# Fitting a helical minibinder to a DUF1569 protein

The target is a DUF1569 domain-containing protein from Litoribacter.

Target sequence: MDKQLFQKLKLLQADQKPSFGIMTPQHMVEHLILTLKLSQGKIQVPTIKPTPEALAIKHNIIVEKENIPRGIQAPGTNGTLLPLRYNSLEEAKAELLKAWQQFELYYFQHTDATNVHPFFGELNYSEWKSFHSKHFQHHFSQFDIDFKH

Starting minibinder: MDRAAIARFFARRFIERIEAFREELESEDFSDEEMREEGEALEYFQEALGDLRDFAANSDDDEVKRLIREASEAVEEAYQAFQRKLEEFRRR

Backbone model:
């Protein structure tokens, strides 16, 4: 993951336009940073007791290699984006690489931890890693960058 | 389970969580650090709504469309609740 992430980030250019969606390259990178923070429990969302159906659905989505379909606009913002958190794309890239390392370190230190995703529910390390791989693949594809796994 | 059924399920779970979040915002007092953490949690919900829309994209299912609109409205309501709480906090 680290090697691929580093190499693929080099392909992003600040003025590059997405093939779908509304994110700039920096908005996309910052979105991935937030999701990595969520996976480490730095921000907590309410826990809802899972049902057997919820656990089965989570397994099918996280384990299977289905792609996230292309979206048209972010709902709730009426097609607007959250304010940028970093001063440049290059700064955001450095922060994403750091956030990935912190994600790996967190689960190395807290092997059995889980953290809550707003619609998938509780995910362990293996499930979060699979989710991040698919999530990165989806968002990098907005800029015609193939992110494998 | 088909893709529309999965999208309906995830949208309902998302709505339940954002509504629980809004209720916590309205009913609790927060320290400085907790207010910052709540702001970041709201940002995660806003970003996750985008991912939920991507997952549900191109669905012809009317219930999926309705639930996505409901999810969007619930996030907006949580945003407004956070802004009100932040104003109260700043006046203290």
């Amino acid at each position: 993951m680290d090697k691929q992430l580093f190499q693929k980030l080099k392909l992003l250019q600040a003025d590059q336009k997405p093939s779908f969606g509304i994110m700039t390259p920096q908005h996309m990178v910052e979105h991935l940073i937030l999701t990595l923070k969520l996976s480490q429990g730095k921000i907590q969302v309410p826990t809802i007791k899972p049902t057997p159906e919820a656990l089965a659905i989570k397994h099918n989505i996280i384990v299977e290699k289905e792609n996230i379909p292309r979206g048209i606009q972010a709902p709730g913002t009426n097609g607007t984006l959250l304010p940028l958190r970093y001063n440049s794309l290059e700064e955001a890239k450095a922060e994403l690489l750091k956030a990935w390392q912190q994600f790996e370190l967190y689960y190395f230190q807290h092997t059995d931890a889980t953290n809550v995703h707003p619609f998938f529910g509780e995910l362990n390390y293996s499930e979060w890693k699979s989710f991040h791989s698919k999530h990165f693949q989806h968002h990098f594809s907005q800029f015609d960058i193939d992110f494998k796994h | 389970m088909d893709r529309a059924a999965i999208a309906r399920f995830f949208a309902r779970r998302f709505i339940e969580r954002i509504e629980a979040f809004r209720e916590e915002l309205e009913s609790e007092d927060f320290s400085d650090e907790e207010m910052r953490e709540e702001g970041e949690a709201l940002e995660y919900f806003q970003e996750a709504l985008g991912d939920l829309r991507d997952f549900a994209a191109n669905s012809d299912d009317d219930e999926v469309k309705r639930l996505i609109r409901e999810a969007s409205e619930a996030v907006e309501e949580a945003y407004q609740a956070f802004q009100r709480k932040l104003e109260e906090f700043r006046r203290r």

Every structure and binding outcome here is a computational prediction, and none comes from an experiment.

## Around the target's histidines and I48

The first mutant pairs I6T in the binder's helix 1 with E47D in helix 2, and predicted binding stays level with the template, the best design so far (here, the starting one). T6 keeps contact with target I61 but loses I57. The shorter D47 still hydrogen bonds to target H31, but gives up L82 and a salt bridge to R85. Only improvements replace the template, so neither mutation is kept.

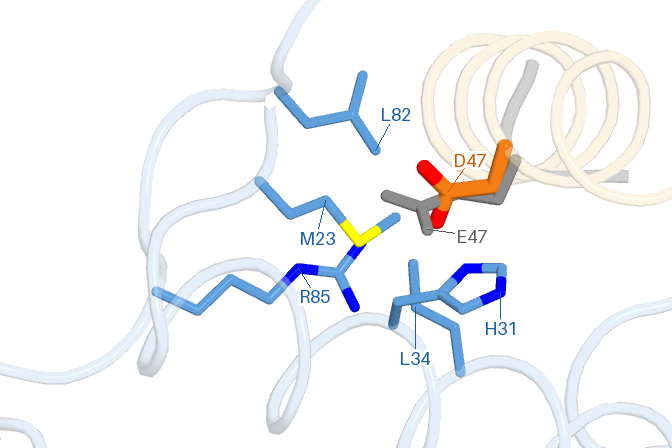
E47D near target H31, L34, L82 and R85, with the old side chain in gray, the new one in orange and target residues in blue. Only one of the repeated predictions is pictured each time, with dashes for its possible hydrogen bonds; the text counts only contacts that most of the models share.

E16R, in helix 1, makes no real difference to the modelled interface. Arginine rests against target I48, which glutamate only grazed, while binder D51 stops packing against target H135.

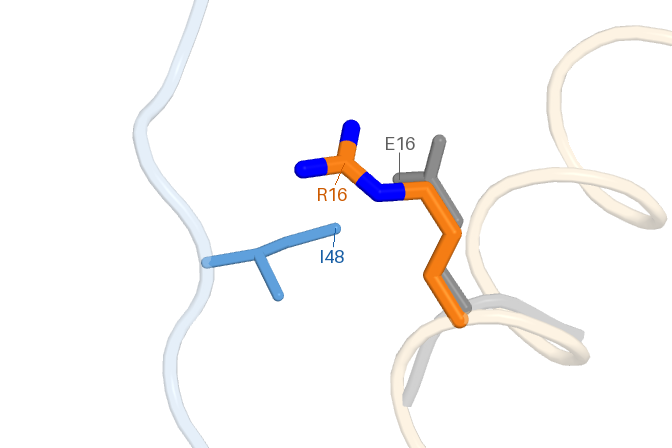
E16R beside target I48.

Shortening two helix 1 glutamates with E16D and E24D gives an equivalent predicted binder. Before and after, these side chains only brush target I48 and P46, respectively, so there seems little to lose.

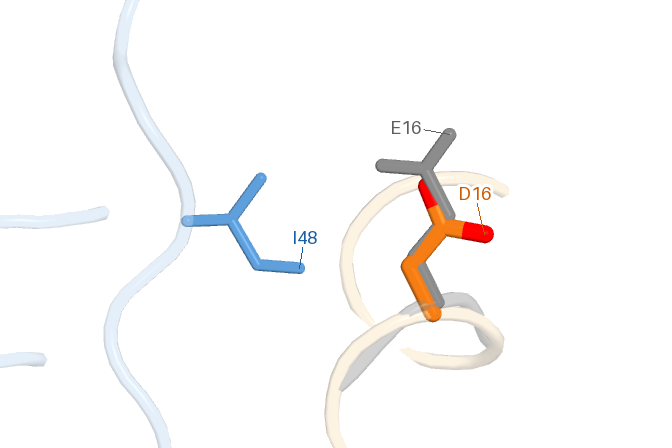
E16D beside target I48.

With D51H in helix 2, the modelled interface deteriorates sharply. The aspartate hydrogen bonds to target H31, H135 and H139, whereas the mutant cannot be placed reliably on the target. A compact carboxylate is a good acceptor for histidine's hydrogen bonds, and a bulkier, mostly neutral ring probably cannot fill that role.

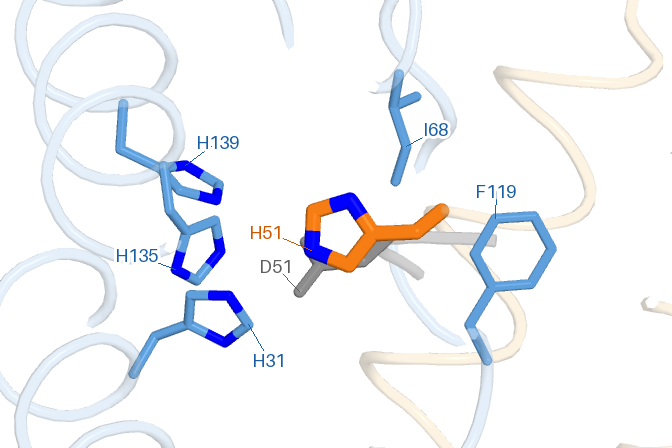
D51H among target H31, F119, H135 and H139.

## The target's N78 loop and H31

S72K, in helix 3, leaves predicted binding where it was. Serine has no stable contact with the target, and although the longer lysine reaches target N78, that touch brings no evident benefit.

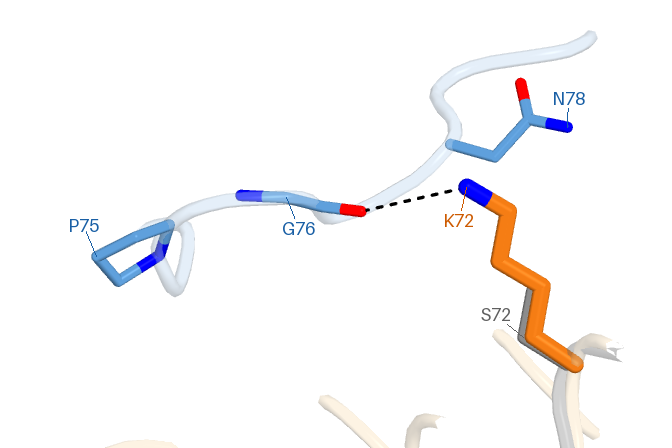
S72K near target P75, G76 and N78.

L49Y in helix 2 is a poorer predicted binder. Leucine makes no lasting target contact, and tyrosine only skims target N78. The losses appear elsewhere: binder D51 lets go of target H135, and binder R17 loses its hydrogen bond to the backbone of target P46. The larger ring may disturb how the binder's helices sit together.

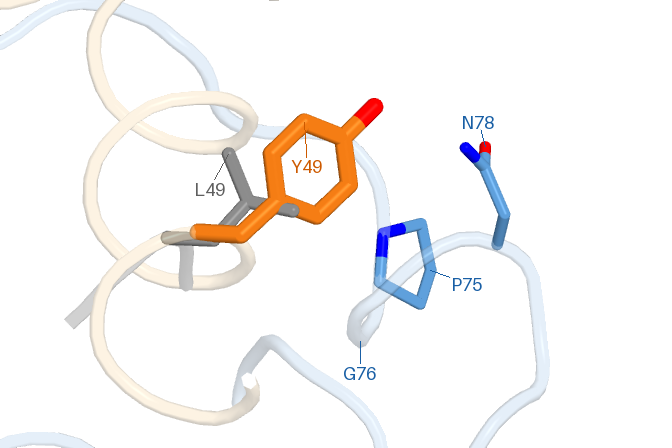
L49Y near target P75, G76 and N78.

The modelled interface also deteriorates with E47V. Valine still touches target H31 and L82, but loses the H31 hydrogen bond, the R85 salt bridge and contact with L34. Aspartate did without the salt bridge, so the missing hydrogen bond or valine's branched shape, which is awkward in a helix, is a likelier cause.

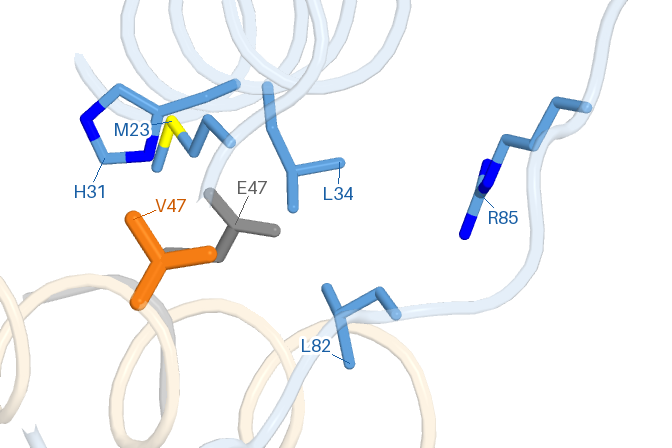
E47V beside target H31, L34, L82 and R85.

## Around target P46, P118 and the loop at P75

F14Y in helix 1 has little effect on predicted binding. Either ring lies against target P118 and F119, and the added hydroxyl finds no new partner.

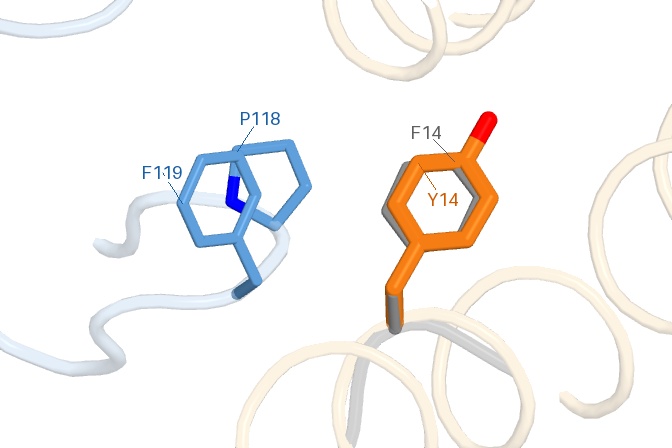
F14Y against target P118 and F119.

The modelled interface holds steady with E24L. Glutamate's faint contact with target P46 disappears, and leucine finds no replacement. Binder R17 again loses its bond to the target's P46 backbone, which suggests that this loss alone does not explain the L49Y result.

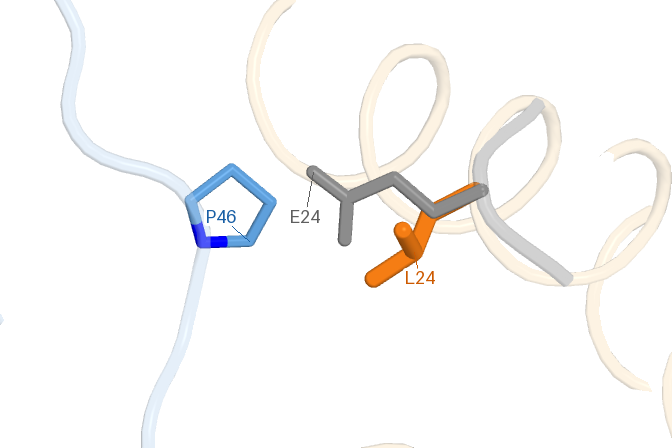
E24L near target P46.

L49N makes a poorer predicted binder. No dependable binding pose emerges, even though the original leucine has no steady hold on the target. With both a large aromatic and a small polar replacement faring worse, L49 plausibly supports the binder's own fold.

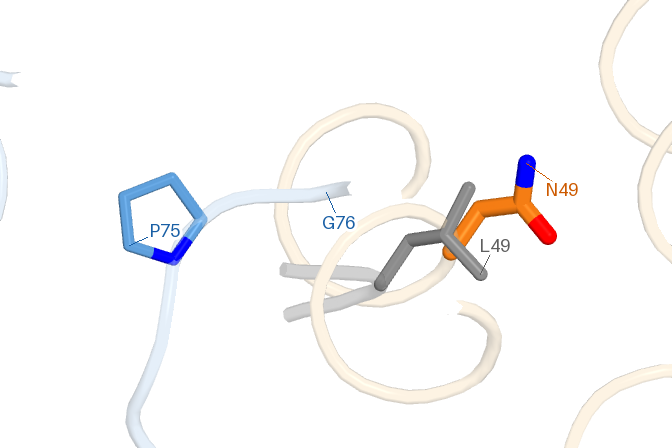
L49N near target P75 and G76.

## The nonpolar surface from target L38 to P118

With Y44I in helix 2, the modelled interface improves. Tyrosine lay against target L34, T35 and L38, while isoleucine meets L38, I43 and P118 in a shifted pose. A smaller aliphatic side chain may settle more easily into this nonpolar patch.

The changes spread: binder E16 now packs against target I48 and binder E33 forms a salt bridge with target R85, while binder R3 and F14 lose target P69 and F119, respectively. This mutant becomes the template.

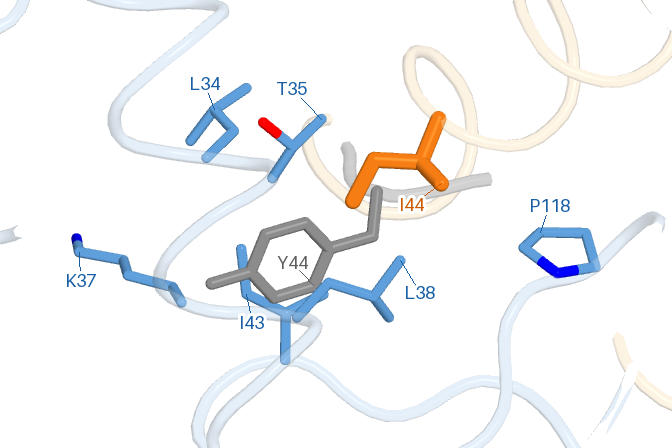
Y44I among target L34, T35, L38, I43 and P118.

R17N, in helix 1, is a far poorer predicted binder. Arginine stretches across target I48, V116 and P118 and hydrogen bonds to the P118 backbone. Asparagine keeps only I48, and binder I6 and F14 lose packing too. The position appears to need arginine's reach, with a long stem for packing and a hydrogen bond donor at the tip.

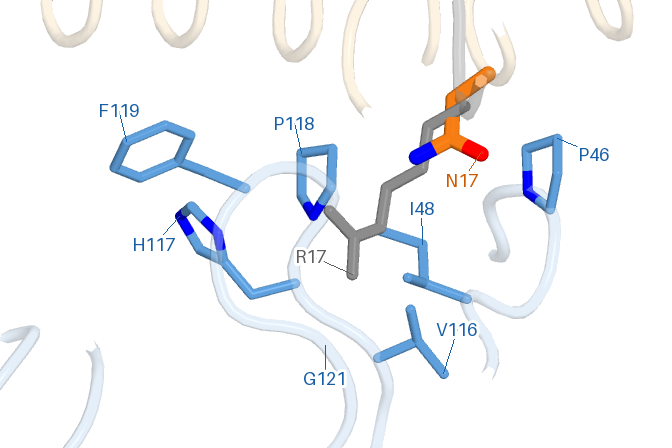
R17N near target P46, I48, V116 and P118.

## Along the target's loop from P69 to N78

Combining Q46T in helix 2 with Y79S in helix 3 makes the modelled interface deteriorate. In the template, Y79 hydrogen bonds to target N78 and Q46 lightly touches it, and neither shorter replacement keeps a stable target contact. The lost bond is a plausible cause, but the two mutations cannot be judged separately.

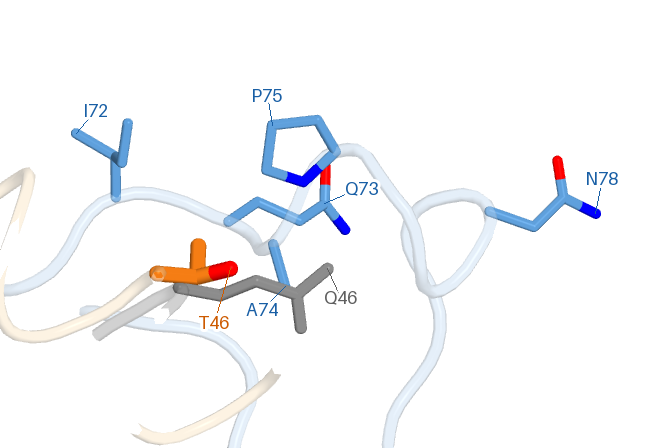
Q46T near target I72, Q73, P75 and N78.

Predicted binding is essentially unchanged by F55Y in helix 2. The ring stays on target F119 and trades P69 for I68. Binder D51 gains a salt bridge to target R70, without any overall advantage.

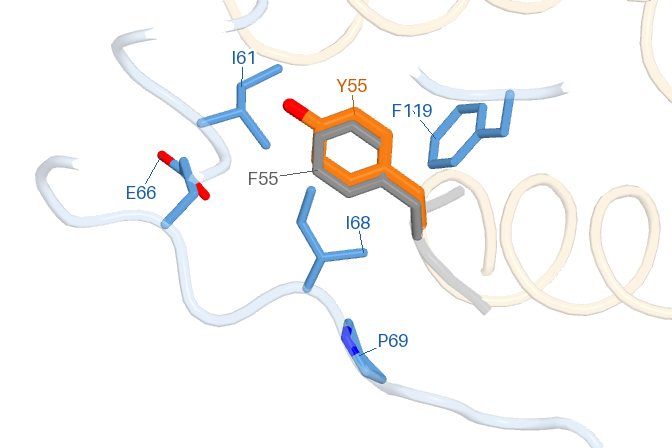
F55Y beside target I68, P69 and F119.

E47A and D54E together, both in helix 2, yield a predicted binder on a par with the template. E47, which in this template hydrogen bonds to target H31, H135 and H139, gives way to an alanine with only glancing contacts. Position 54 exchanges a hydrogen bond to the target's I72 backbone for one to H138. The pose shifts, and binder E43 gains a salt bridge to target R85. These gains may offset the losses, though the contacts do not settle why this pair is tolerated when E47V was not.

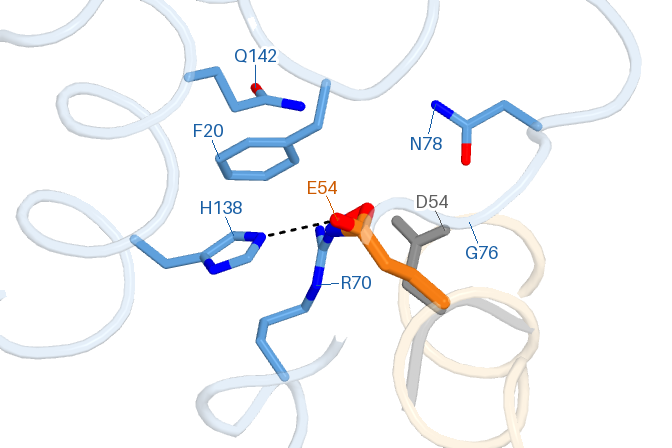
D54E, with the old binder laid onto the new pose, near target R70, H138 and Q142.

## Helix 1 against target I57 and F119

F10M improves the modelled interface. Phenylalanine touched target I57, I61, F119 and F120, and methionine keeps just F119 and F120. As the pose shifts, however, binder R3 and F14 recover target P69 and F119, and binder R17 regains its bond to the target's P46 backbone. The flexible side chain may let the whole helix seat better. F10M joins Y44I in the template.

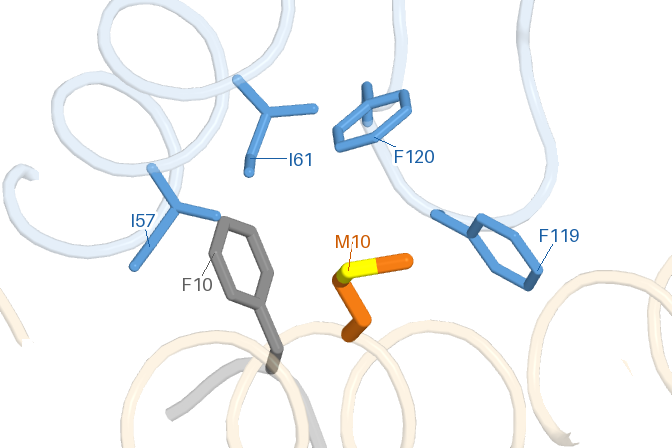
F10M among target I57, I61, F119 and F120.

Adding F14L and A20V produces a better predicted binder, and both enter the template. Each position keeps its partner, target F119 for L14 and target P46 for V20. Binder R17 gains packing with target P46 and binder I44 with target P118, while some other contacts fade, including binder M10's with target F120. A closer nonpolar fit could explain the gain, but neither mutation can be credited alone.

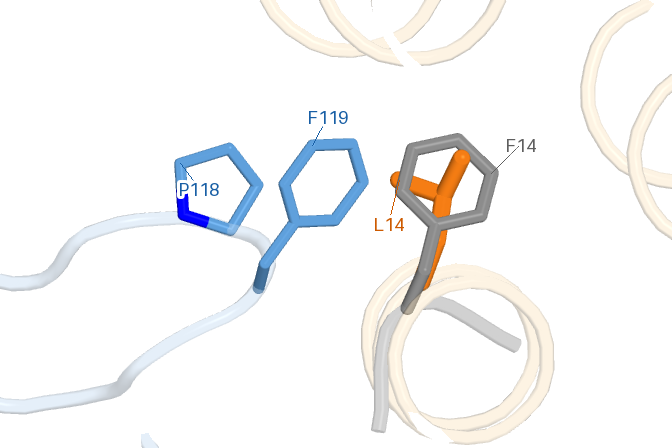
F14L beside target P118 and F119.

M1F, in the binder's N-terminal loop, leaves the modelled interface no better or worse. Phenylalanine keeps methionine's contact with target I57 and adds A56 and N60, but the wider footprint does not pay off, so M1 stays.

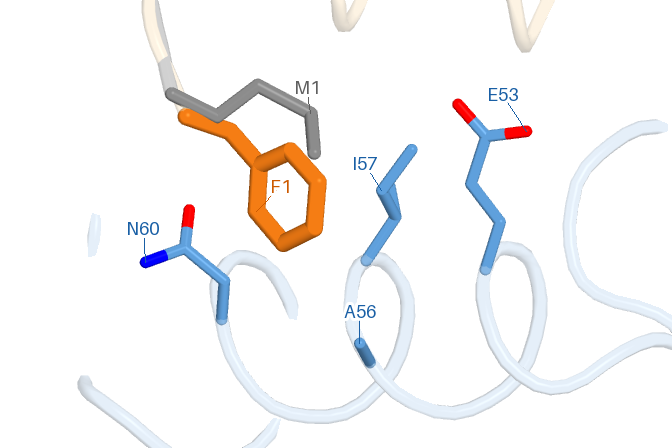
M1F near target E53, A56, I57 and N60.

## What this target wants from a binder

The best design carries F10M, F14L, A20V and Y44I, and it is a far better predicted binder than the starting one.

Final sequence: MDRAAIARFMARRLIERIEVFREELESEDFSDEEMREEGEALEIFQEALGDLRDFAANSDDDEVKRLIREASEAVEEAYQAFQRKLEEFRRR

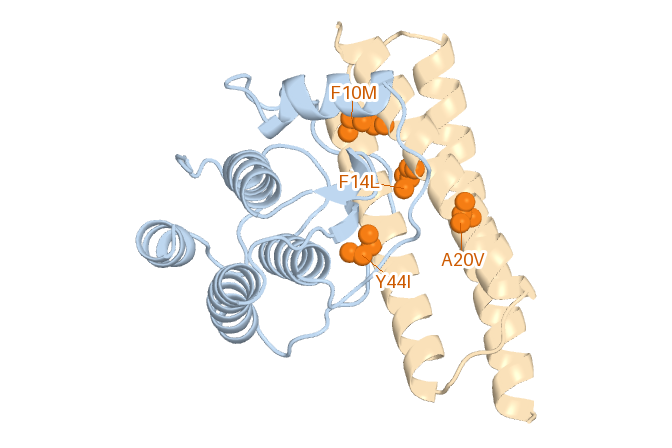
The final complex, with the target in pale blue, the binder in pale orange and side chains that differ from the start as orange spheres.

The predictions favor keeping the binder's polar anchors: a short acid at 51 for target H31, H135 and H139, and an arginine at 17 to reach the target backbone at P46 and P118. Replacing these with histidine and asparagine, respectively, causes the largest predicted losses. Binder position 47 is more forgiving: valine does poorly, but aspartate and alanine are each tolerated alongside a second mutation.

Around those anchors, the models prefer medium-sized nonpolar side chains to the original aromatics at binder positions 44 and 10: isoleucine against target L38, I43 and P118, and methionine against target F119. Binder L14 and V20 are favored as a pair, facing target F119 and P46.

The predictions also favor leaving binder L49 alone, despite its lack of steady target contact, and avoiding the joint shortening of binder Q46 and Y79. Reaching for extra contacts from binder positions 1, 16 or 72 brings no predicted gain. Here the improvements come from refitting side chains that already touch the target's nonpolar surface.